The target was the bacterial endoribonuclease VapD. Its site was a largely helical surface, with hydrophobic side chains flanked by lysines and by polar loop residues, and the binder was a nanobody of 115 residues. All structures and binding outcomes described here were computed, and none was measured experimentally.

Target sequence: MYAISFDLDTEQLKQQYPNDSWQNAYDDIRKELMPLGFTWQQGSVYFGDENMNAVKCVLAAQVLSKAYPWFKSSVRDIRMLRIEDINDLSPAL

Starting nanobody: QLQLVESGGGLVQAGGSMRLSCAASRNIPLPLAGWHRQAPGKQRELVAKIFFDSLSYADSVKGRFTISRDNTKNTVYLQMNSLKVEDTAVYYCAAWDVEDRDYYWGQGTQVTVSS

Predicted starting complex, target first:
């Protein structure tokens, strides 16, 4: 399974976002990624569907960066993650 | 520069069907393409999108509209069934050009659904 994880620099985001409602950037990103087969998990982590692969993740990042001029300048970190297993740790608590 | 030409729009009665076509000017892969629409006085909205093998639809058209692609013709289709008056809009095709890393848009085709 593939995922995209990113971290925004909120000081850069406040400066670059086109209005005072800079927190809407997270909703903008969600609206752009969901039609591409991603599901929001927590924070800035998006899980791809079962057909997701590395080429799709790269393309999705490029599309996102083109859709929002503020994205590239506000991103501190963005990574594609290949996840072999996901295990629920709730039973261990 | 990728050019997109829509066709197939026109006048149709409510409950009817219509198929829109979007032909690309170049014989290139279109891994990401879709249809948007804009009704008078409204903002343009996403209707349907293809991303490789993944299909996405607006809630308002699920079960009635179907997006498809014919790679041999570099053409994207929107099959619209059970049309309603609120489907009346200008429909725009959009596709991502992988080489240019940019979206390109067609000029739009009018769809009018009469009661």
């Amino acid at each position: 399974m593939y995922a995209i994880s990113f971290d925004l620099d909120t000081e850069q985001l406040k400066q670059q976002y086109p209005n005072d409602s800079w927190q809407n950037a997270y909703d903008d990103i969600r609206k752009e990624l969901m039609p591409l087969g991603f599901t929001w998990q927590q924070g800035s982590v998006y899980f791809g569907d079962e057909n997701m692969n590395a080429v799709k993740c790269v393309l999705a990042a490029q599309v996102l960066s083109k859709a929002y001029p503020w994205f590239k300048s506000s991103v501190r970190d963005i990574r594609m993650l290949r996840i072999e297993d996901i295990n629920d740790l709730s039973p261990a608590l | 520069q990728l050019q997109l030409v829509e066709s197939g729009g026109g006048l149709v009665q409510a409950g009817g069907s219509m198929r829109l076509s979007c032909a690309a000017s170049r014989n290139i892969p279109l891994p990401l393409a879709g249809w948007h629409r804009q009704a008078p006085g409204k903002q343009r909205e996403l209707v349907a999108k293809i991303f490789f093998d993944s299909l996405s639809y607006a809630d308002s058209v699920k079960g009635r509209f179907t997006i498809s692609r014919d790679n041999t013709k570099n053409t994207v289709y929107l099959q619209m069934n059970s049309l309603k008056v609120e489907d009346t809009a200008v429909y725009y095709c959009a596709a991502w050009d992988v080489e240019d890393r940019d979206y390109y848009w067609g000029q739009g085709t009018q769809v009018t659904v009469s009661s």

Residues were numbered sequentially along each chain, without an antibody scheme. In the starting model, the nanobody's Pro31 and Leu32 (CDR1), Phe51 and Phe52 (CDR2), and Trp96 and Tyr103 (CDR3) covered a patch formed by target Leu36, Leu59 and Val63. Around it, binder Asp53 and Asp102 formed salt bridges with target Lys56 and Lys66, respectively. Each mutant was compared with the parent sequence, meaning the best design at that point.

Binding was first examined for the Asp53Lys, Tyr103Leu mutant, and the prediction was a large loss. No reliable pose emerged. Asp53 had paired with target Lys56 and Tyr103 had rested on target Val63, so like-charge repulsion and the loss of an aromatic contact may both have contributed.

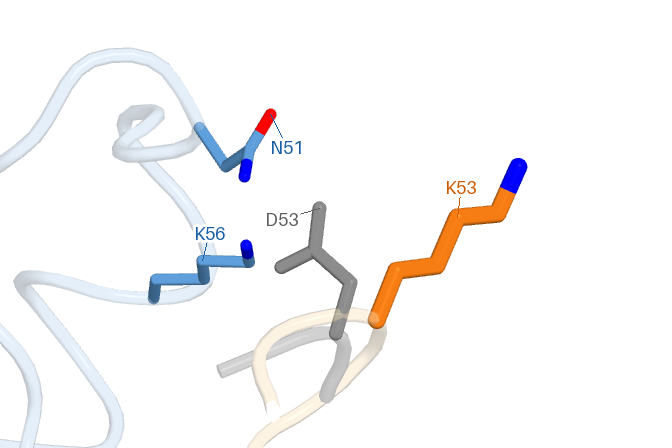
Asp53Lys beside target Asn51 and Lys56, with the old side chain in gray, the new one in orange and target residues in blue. Each close-up shows one of several predicted models, with close polar atoms joined by dashes; the text goes by what most predictions agree on, which may be fewer bonds.

With Val98Gly and Tyr103Val in CDR3, the binder was predicted to fall far short of the parent sequence. Val98 had only grazed target Leu59, whereas Tyr103 had lain against Val63. Glycine may have loosened the loop and valine shortened its reach, but the complex was too uncertain to show this.

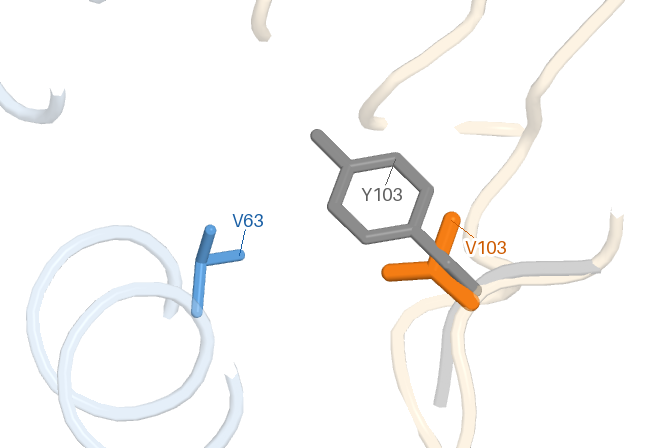
Tyr103Val, overlaid on the parent pose, with target Val63.

Following Leu32Val, Ser56Arg and Arg101Ala, one in each CDR, the complex showed severely impaired binding in the prediction. Leu32 had contacted target Leu36 and Val63, Ser56 target Pro35, and Arg101 target Gln62. Shortening two side chains while enlarging the third plausibly spoiled the fit, although no dependable structure was obtained.

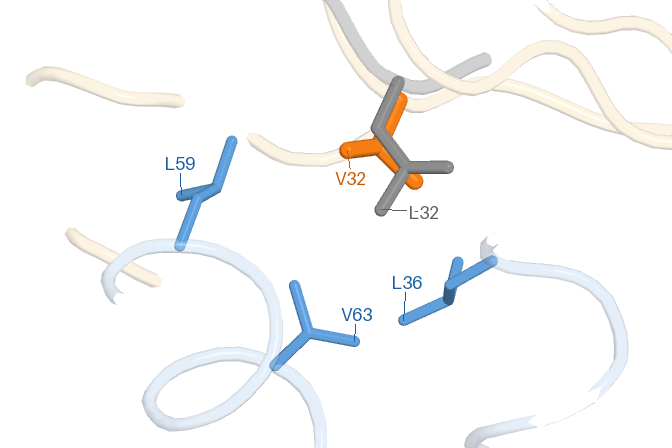
Leu32Val with target Leu36, Leu59 and Val63.

For the Phe51Ser, Arg101Asn mutant, the computed result was a large loss relative to the parent sequence. The Phe51 ring had been seated against target Leu36, Lys56 and Leu59, a surface that a small polar serine could hardly cover. Asparagine also offered less reach toward target Gln62, and the binder could not be placed with confidence.

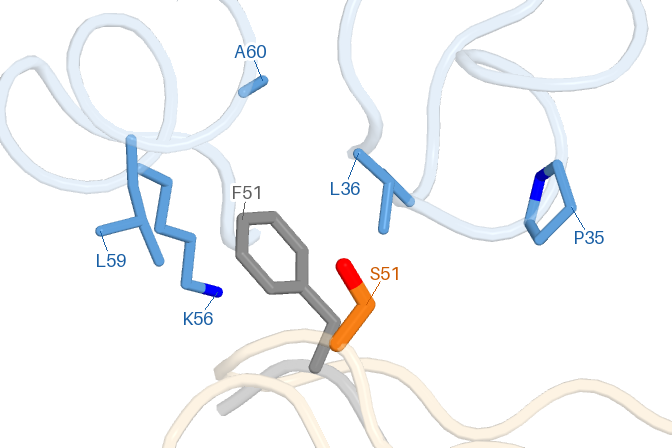
Phe51Ser, overlaid on the parent pose, with target Leu36, Lys56 and Leu59.

Carrying Phe51Glu, Phe52Asp and Asp53Ala in CDR2, the binder was expected to underperform the parent sequence by a wide margin. Carboxylates replaced both rings that had lain on target Leu59, and alanine could not pair with target Lys56. The pose was unresolved, but the cost of burying charge on a hydrophobic surface was a likely cause.

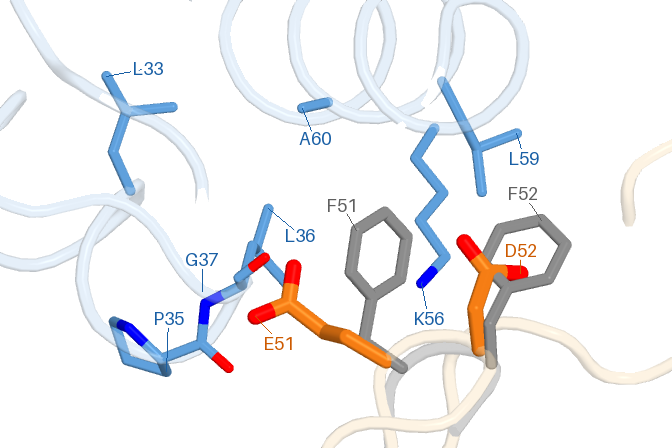
Phe51Glu and Phe52Asp, overlaid on the parent pose, with target Leu36, Lys56 and Leu59.

After Trp96Gln, Arg101Asn and Asp102Glu in CDR3, modelled binding was greatly impaired, with no credible arrangement of the complex. Trp96 had spanned target Leu59, Gln62, Val63 and Lys66, and glutamine lacked its broad, flat face. That loss could not be separated from the changes to Arg101 and Asp102, which had engaged target Gln62 and Lys66.

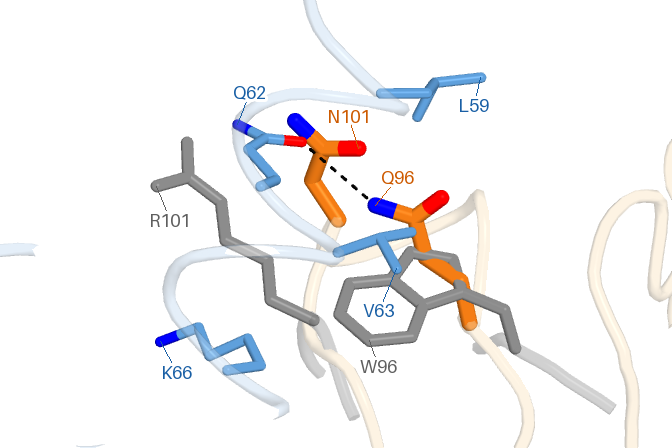
Trp96Gln and Arg101Asn with target Leu59, Gln62, Val63 and Lys66.

The Asp53Glu, Ser56Ala mutant was examined next, and the result was a predicted gain over the parent sequence. Glu53 kept the salt bridge to target Lys56 and, being one methylene longer, also reached target Asn51. Ala56 rested on target Pro35 as serine had, but offered the ring a nonpolar partner. Either CDR2 mutation could have supplied the benefit, and both were carried forward.

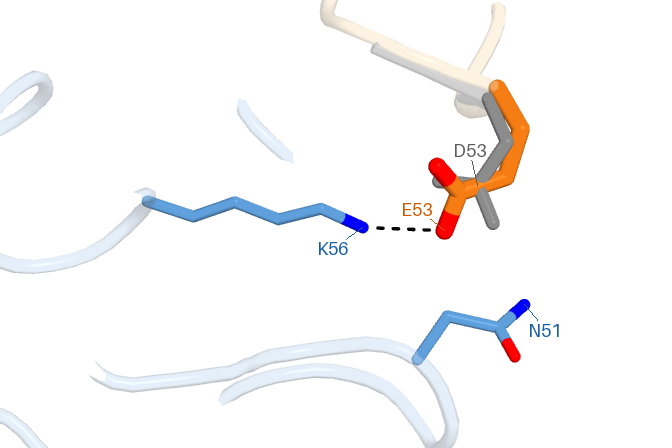
Asp53Glu with target Asn51 and Lys56.

With Phe51Val and Phe52Tyr in place, the nanobody was predicted to bind far less well than the new parent sequence. Both phenylalanines had pressed against target Lys56 and Leu59. Valine offered less surface and tyrosine added a hydroxyl that may have been hard to accommodate, though the model gave no trustworthy pose in which to check either idea.

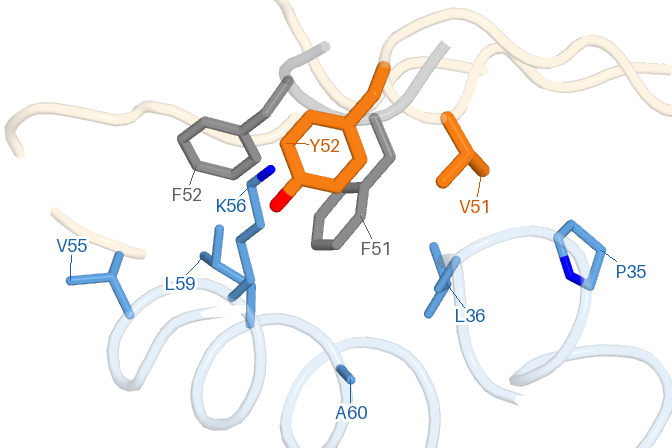
Phe51Val and Phe52Tyr with target Leu36, Lys56 and Leu59.

Following Phe51Pro, Phe52Leu and Tyr103His, computed binding dropped sharply and the binder's position became uncertain. Tyr103 by then only brushed target Val63, so the likelier cause lay in CDR2, which lost both rings over target Leu59 and gained a proline that could distort its backbone.

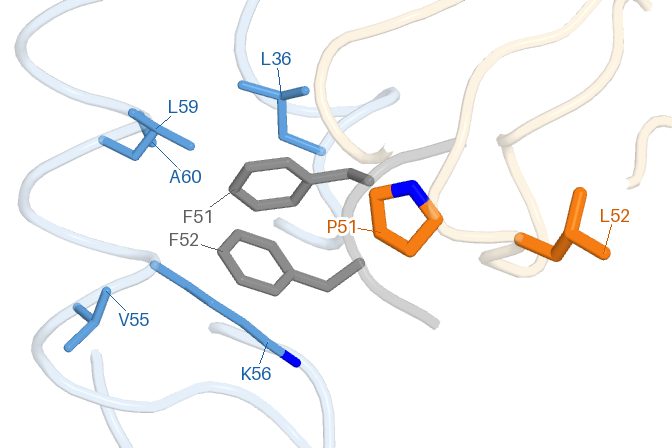
Phe51Pro and Phe52Leu, overlaid on the parent pose, with target Leu36, Lys56 and Leu59.

For the Glu53Gln, Trp96Tyr mutant, the prediction was a large loss of binding. Neutral glutamine could not preserve the salt bridge to target Lys56, and tyrosine offered a smaller ring to the target helix between Leu59 and Lys66. Although both mutations were chemically conservative, together they left no well-defined complex.

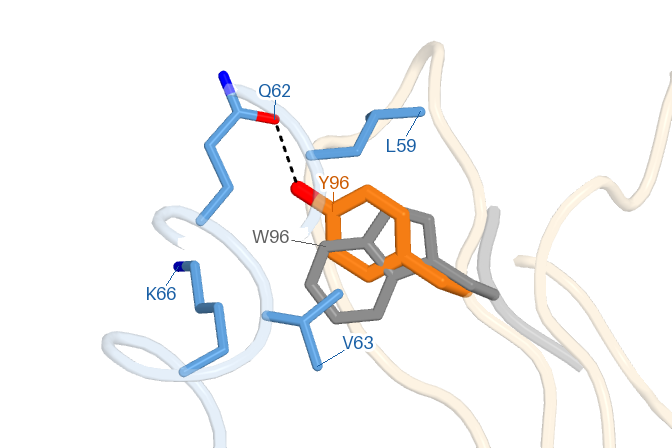
Trp96Tyr with target Leu59, Gln62, Val63 and Lys66.

With Phe52Leu, Val98Trp and Arg101Lys, the modelled binder fell well behind the parent sequence, a large loss that left its placement unsettled. Leucine removed a ring from target Lys56 and Leu59, tryptophan added bulk where valine had scarcely met Leu59, and lysine replaced the arginine lying on target Gln62. Their separate effects could not be distinguished.

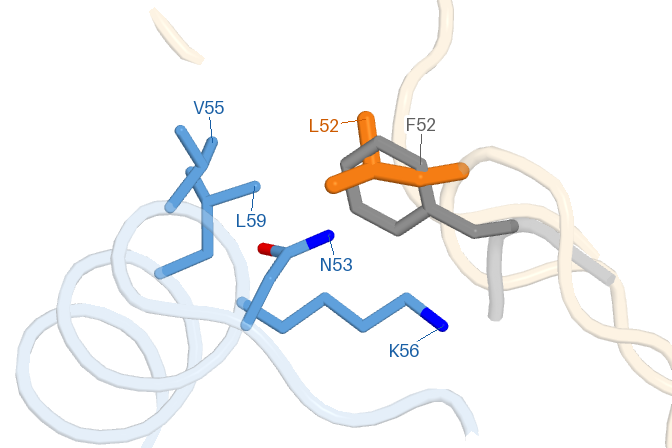
Phe52Leu with target Val55, Lys56 and Leu59.

Following Glu53Lys and Asp102Glu, the complex showed impaired predicted binding. Lys53 lost the contact with target Asn51 and the salt bridge to Lys56, which it now only skimmed. Glu102 still paired with target Lys66 but no longer packed against it. The charge reversal seemed the more probable cause, consistent with the losses in the other mutants lacking an acid at binder position 53.

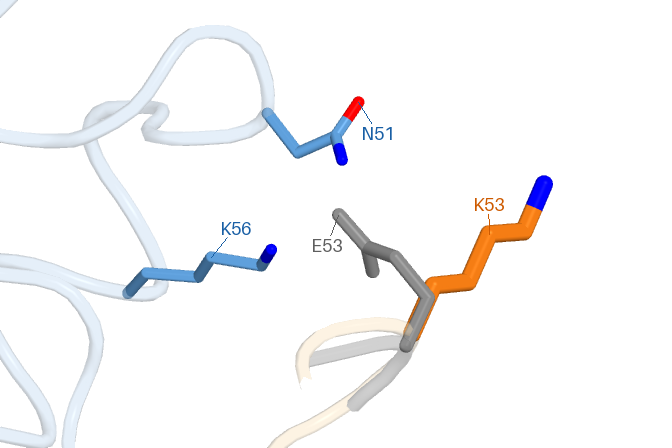
Glu53Lys with target Asn51 and Lys56.

Binding was then computed for the Phe51Trp, Ser54Arg mutant, and the result was a large loss. Trp51 kept the phenylalanine's contacts, reached target Ala60 and hydrogen-bonded to the backbone of target Leu36. Arg54 exchanged a hydrogen bond to target Asp49 for a salt bridge and met Gly37. However, binder Leu32 left target Leu36, and framework Leu46 and CDR2 Ala56 left target Pro35. The bulkier residues may have made their local gains by displacing the rest of the binder.

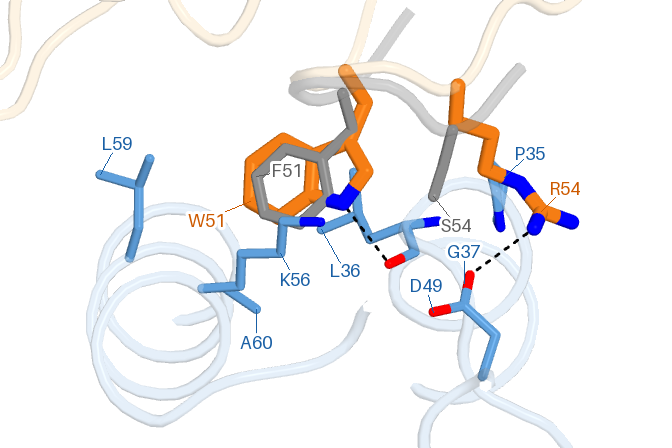
Phe51Trp and Ser54Arg with target Leu36, Gly37, Asp49 and Ala60.

With Phe51Ser and Ser54Tyr in place, the binder was predicted to underperform the parent sequence. Ser51 made only glancing contact with target Pro35 and Leu36. Tyr54 retained the hydrogen bond to target Asp49 and spread over Gly37 and Leu36, the latter also reached by binder Phe52. This may have partly offset the missing ring, but binder Leu32 lost target Val63, and Leu46 and Ala56 again lost target Pro35.

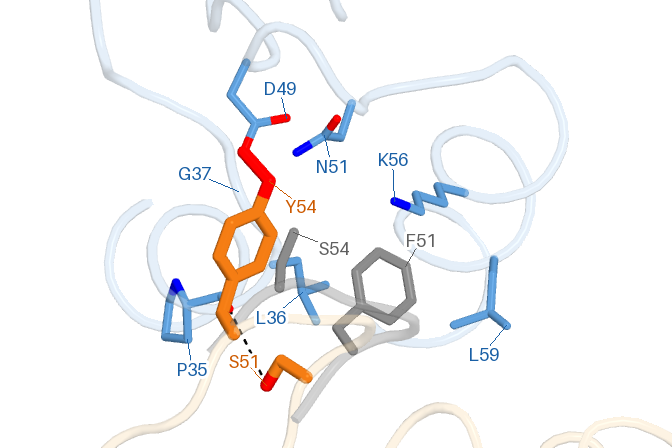
Phe51Ser and Ser54Tyr with target Pro35, Leu36, Gly37 and Asp49.

Following Ser54Thr, Leu55Ile and Arg101Ile, the complex showed improved predicted binding. Thr54 kept the hydrogen bond to target Asp49, Ile101 lay on target Gln62 as arginine had, and neither residue at binder position 55 made a lasting contact. Binder Leu32 even lost target Leu36, so the contacts did not explain the gain. The β-branched side chains may have steadied the loops. All three mutations entered the parent sequence.

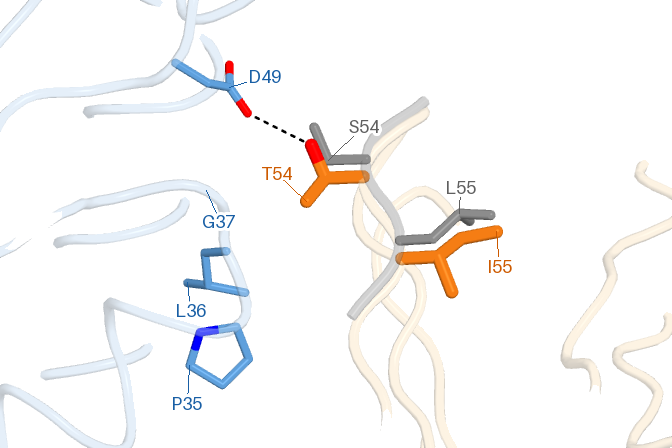
Ser54Thr and Leu55Ile with target Pro35, Leu36, Gly37 and Asp49.

For the Phe52Glu, Ile101Thr, Tyr103Val mutant, the modelled result was a large loss against this updated parent sequence, and no convincing pose was found. Glutamate put a charge where Phe52 had covered target Leu59 and Lys56, which probably cost hydrophobic packing. The smaller CDR3 residues facing target Gln62 and Val63 may have added to the loss.

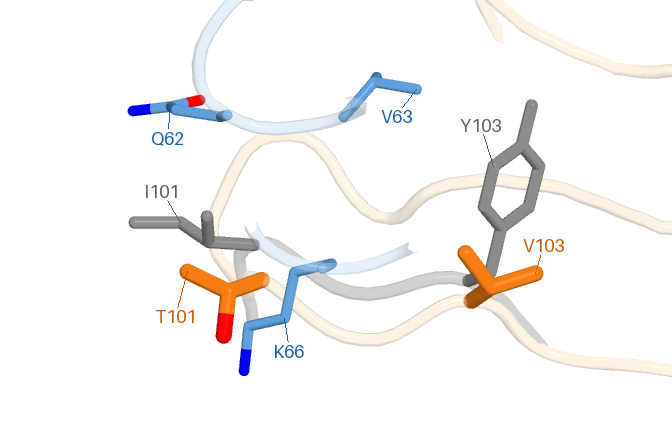
Ile101Thr and Tyr103Val, overlaid on the parent pose, with target Gln62, Val63 and Lys66.

Bearing Pro31Gly, Lys49Tyr and Phe51Gln, the nanobody was expected to bind far more weakly than the parent sequence. Pro31 had rested on target Leu59, while Lys49 in CDR2 had lightly touched target Glu32, Pro35 and Leu36. A more flexible CDR1 and a polar amide in place of Phe51 could both have weakened the hydrophobic centre, although the new contacts could not be determined.

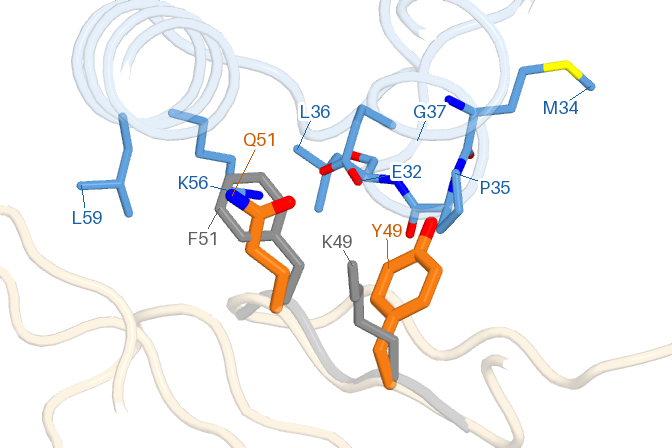
Phe51Gln and Lys49Tyr, overlaid on the parent pose, with target Glu32, Pro35, Leu36 and Leu59.

After Thr54Ser, Ile101Lys and Tyr103Trp, computed binding was impaired. The new residues behaved much like the old: Ser54 hydrogen-bonded to target Asp49, Lys101 lay on target Gln62, and Trp103 hardly reached target Val63. Elsewhere, binder Val98 gained contact with target Leu59 as Trp96 lost it, suggesting an unfavorable shift of CDR3. These mutations were not retained.

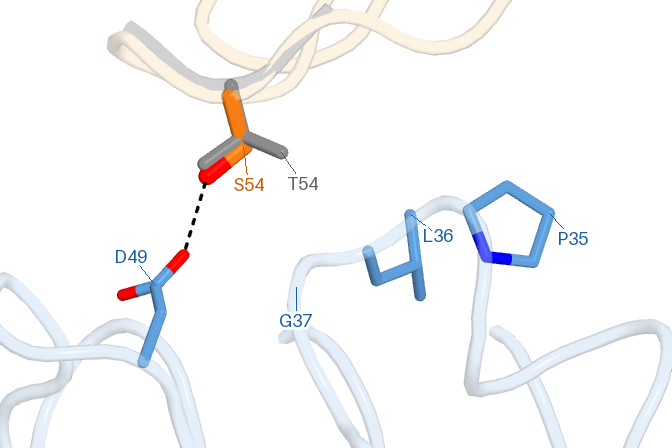
Thr54Ser with target Gly37 and Asp49.

The best design overall therefore combined Asp53Glu, Ser54Thr, Leu55Ile, Ser56Ala and Arg101Ile. It was predicted to bind far better than the starting nanobody, with moderate confidence in the modelled interface.

Final sequence: QLQLVESGGGLVQAGGSMRLSCAASRNIPLPLAGWHRQAPGKQRELVAKIFFETIAYADSVKGRFTISRDNTKNTVYLQMNSLKVEDTAVYYCAAWDVEDIDYYWGQGTQVTVSS

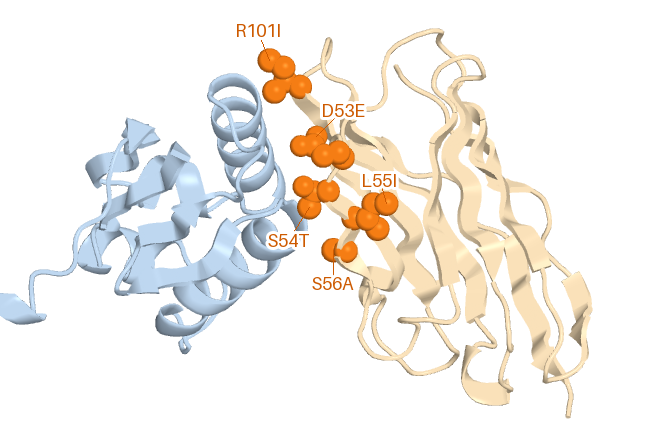
The whole final complex, with the target in pale blue, the binder in pale orange and side chains that differ from the start as orange spheres.

Taken together, the predictions favored an aromatic core on the binder: Phe51 and Phe52 over target Lys56 and Leu59, with Phe51 also on Leu36, and Trp96 along the target helix from Leu59 to Lys66. Binder Pro31 and Leu32 supported this core, and Asp102 lay against target Lys66, though without its salt bridge in the final model. At the rim, they favored glutamate at binder position 53, pairing with target Lys56 and hydrogen-bonding to Asn51, and a small hydroxyl side chain at 54 for target Asp49. They also favored nonpolar Leu46 and Ala56 against target Pro35, and isoleucine at 101 against target Gln62. Because mutations were always made in groups, these individual preferences remained inferences. The predictions weighed against shrinking the core rings or making them polar, removing the acid facing target Lys56, and adding bulk to CDR2 at the expense of contact with target Pro35.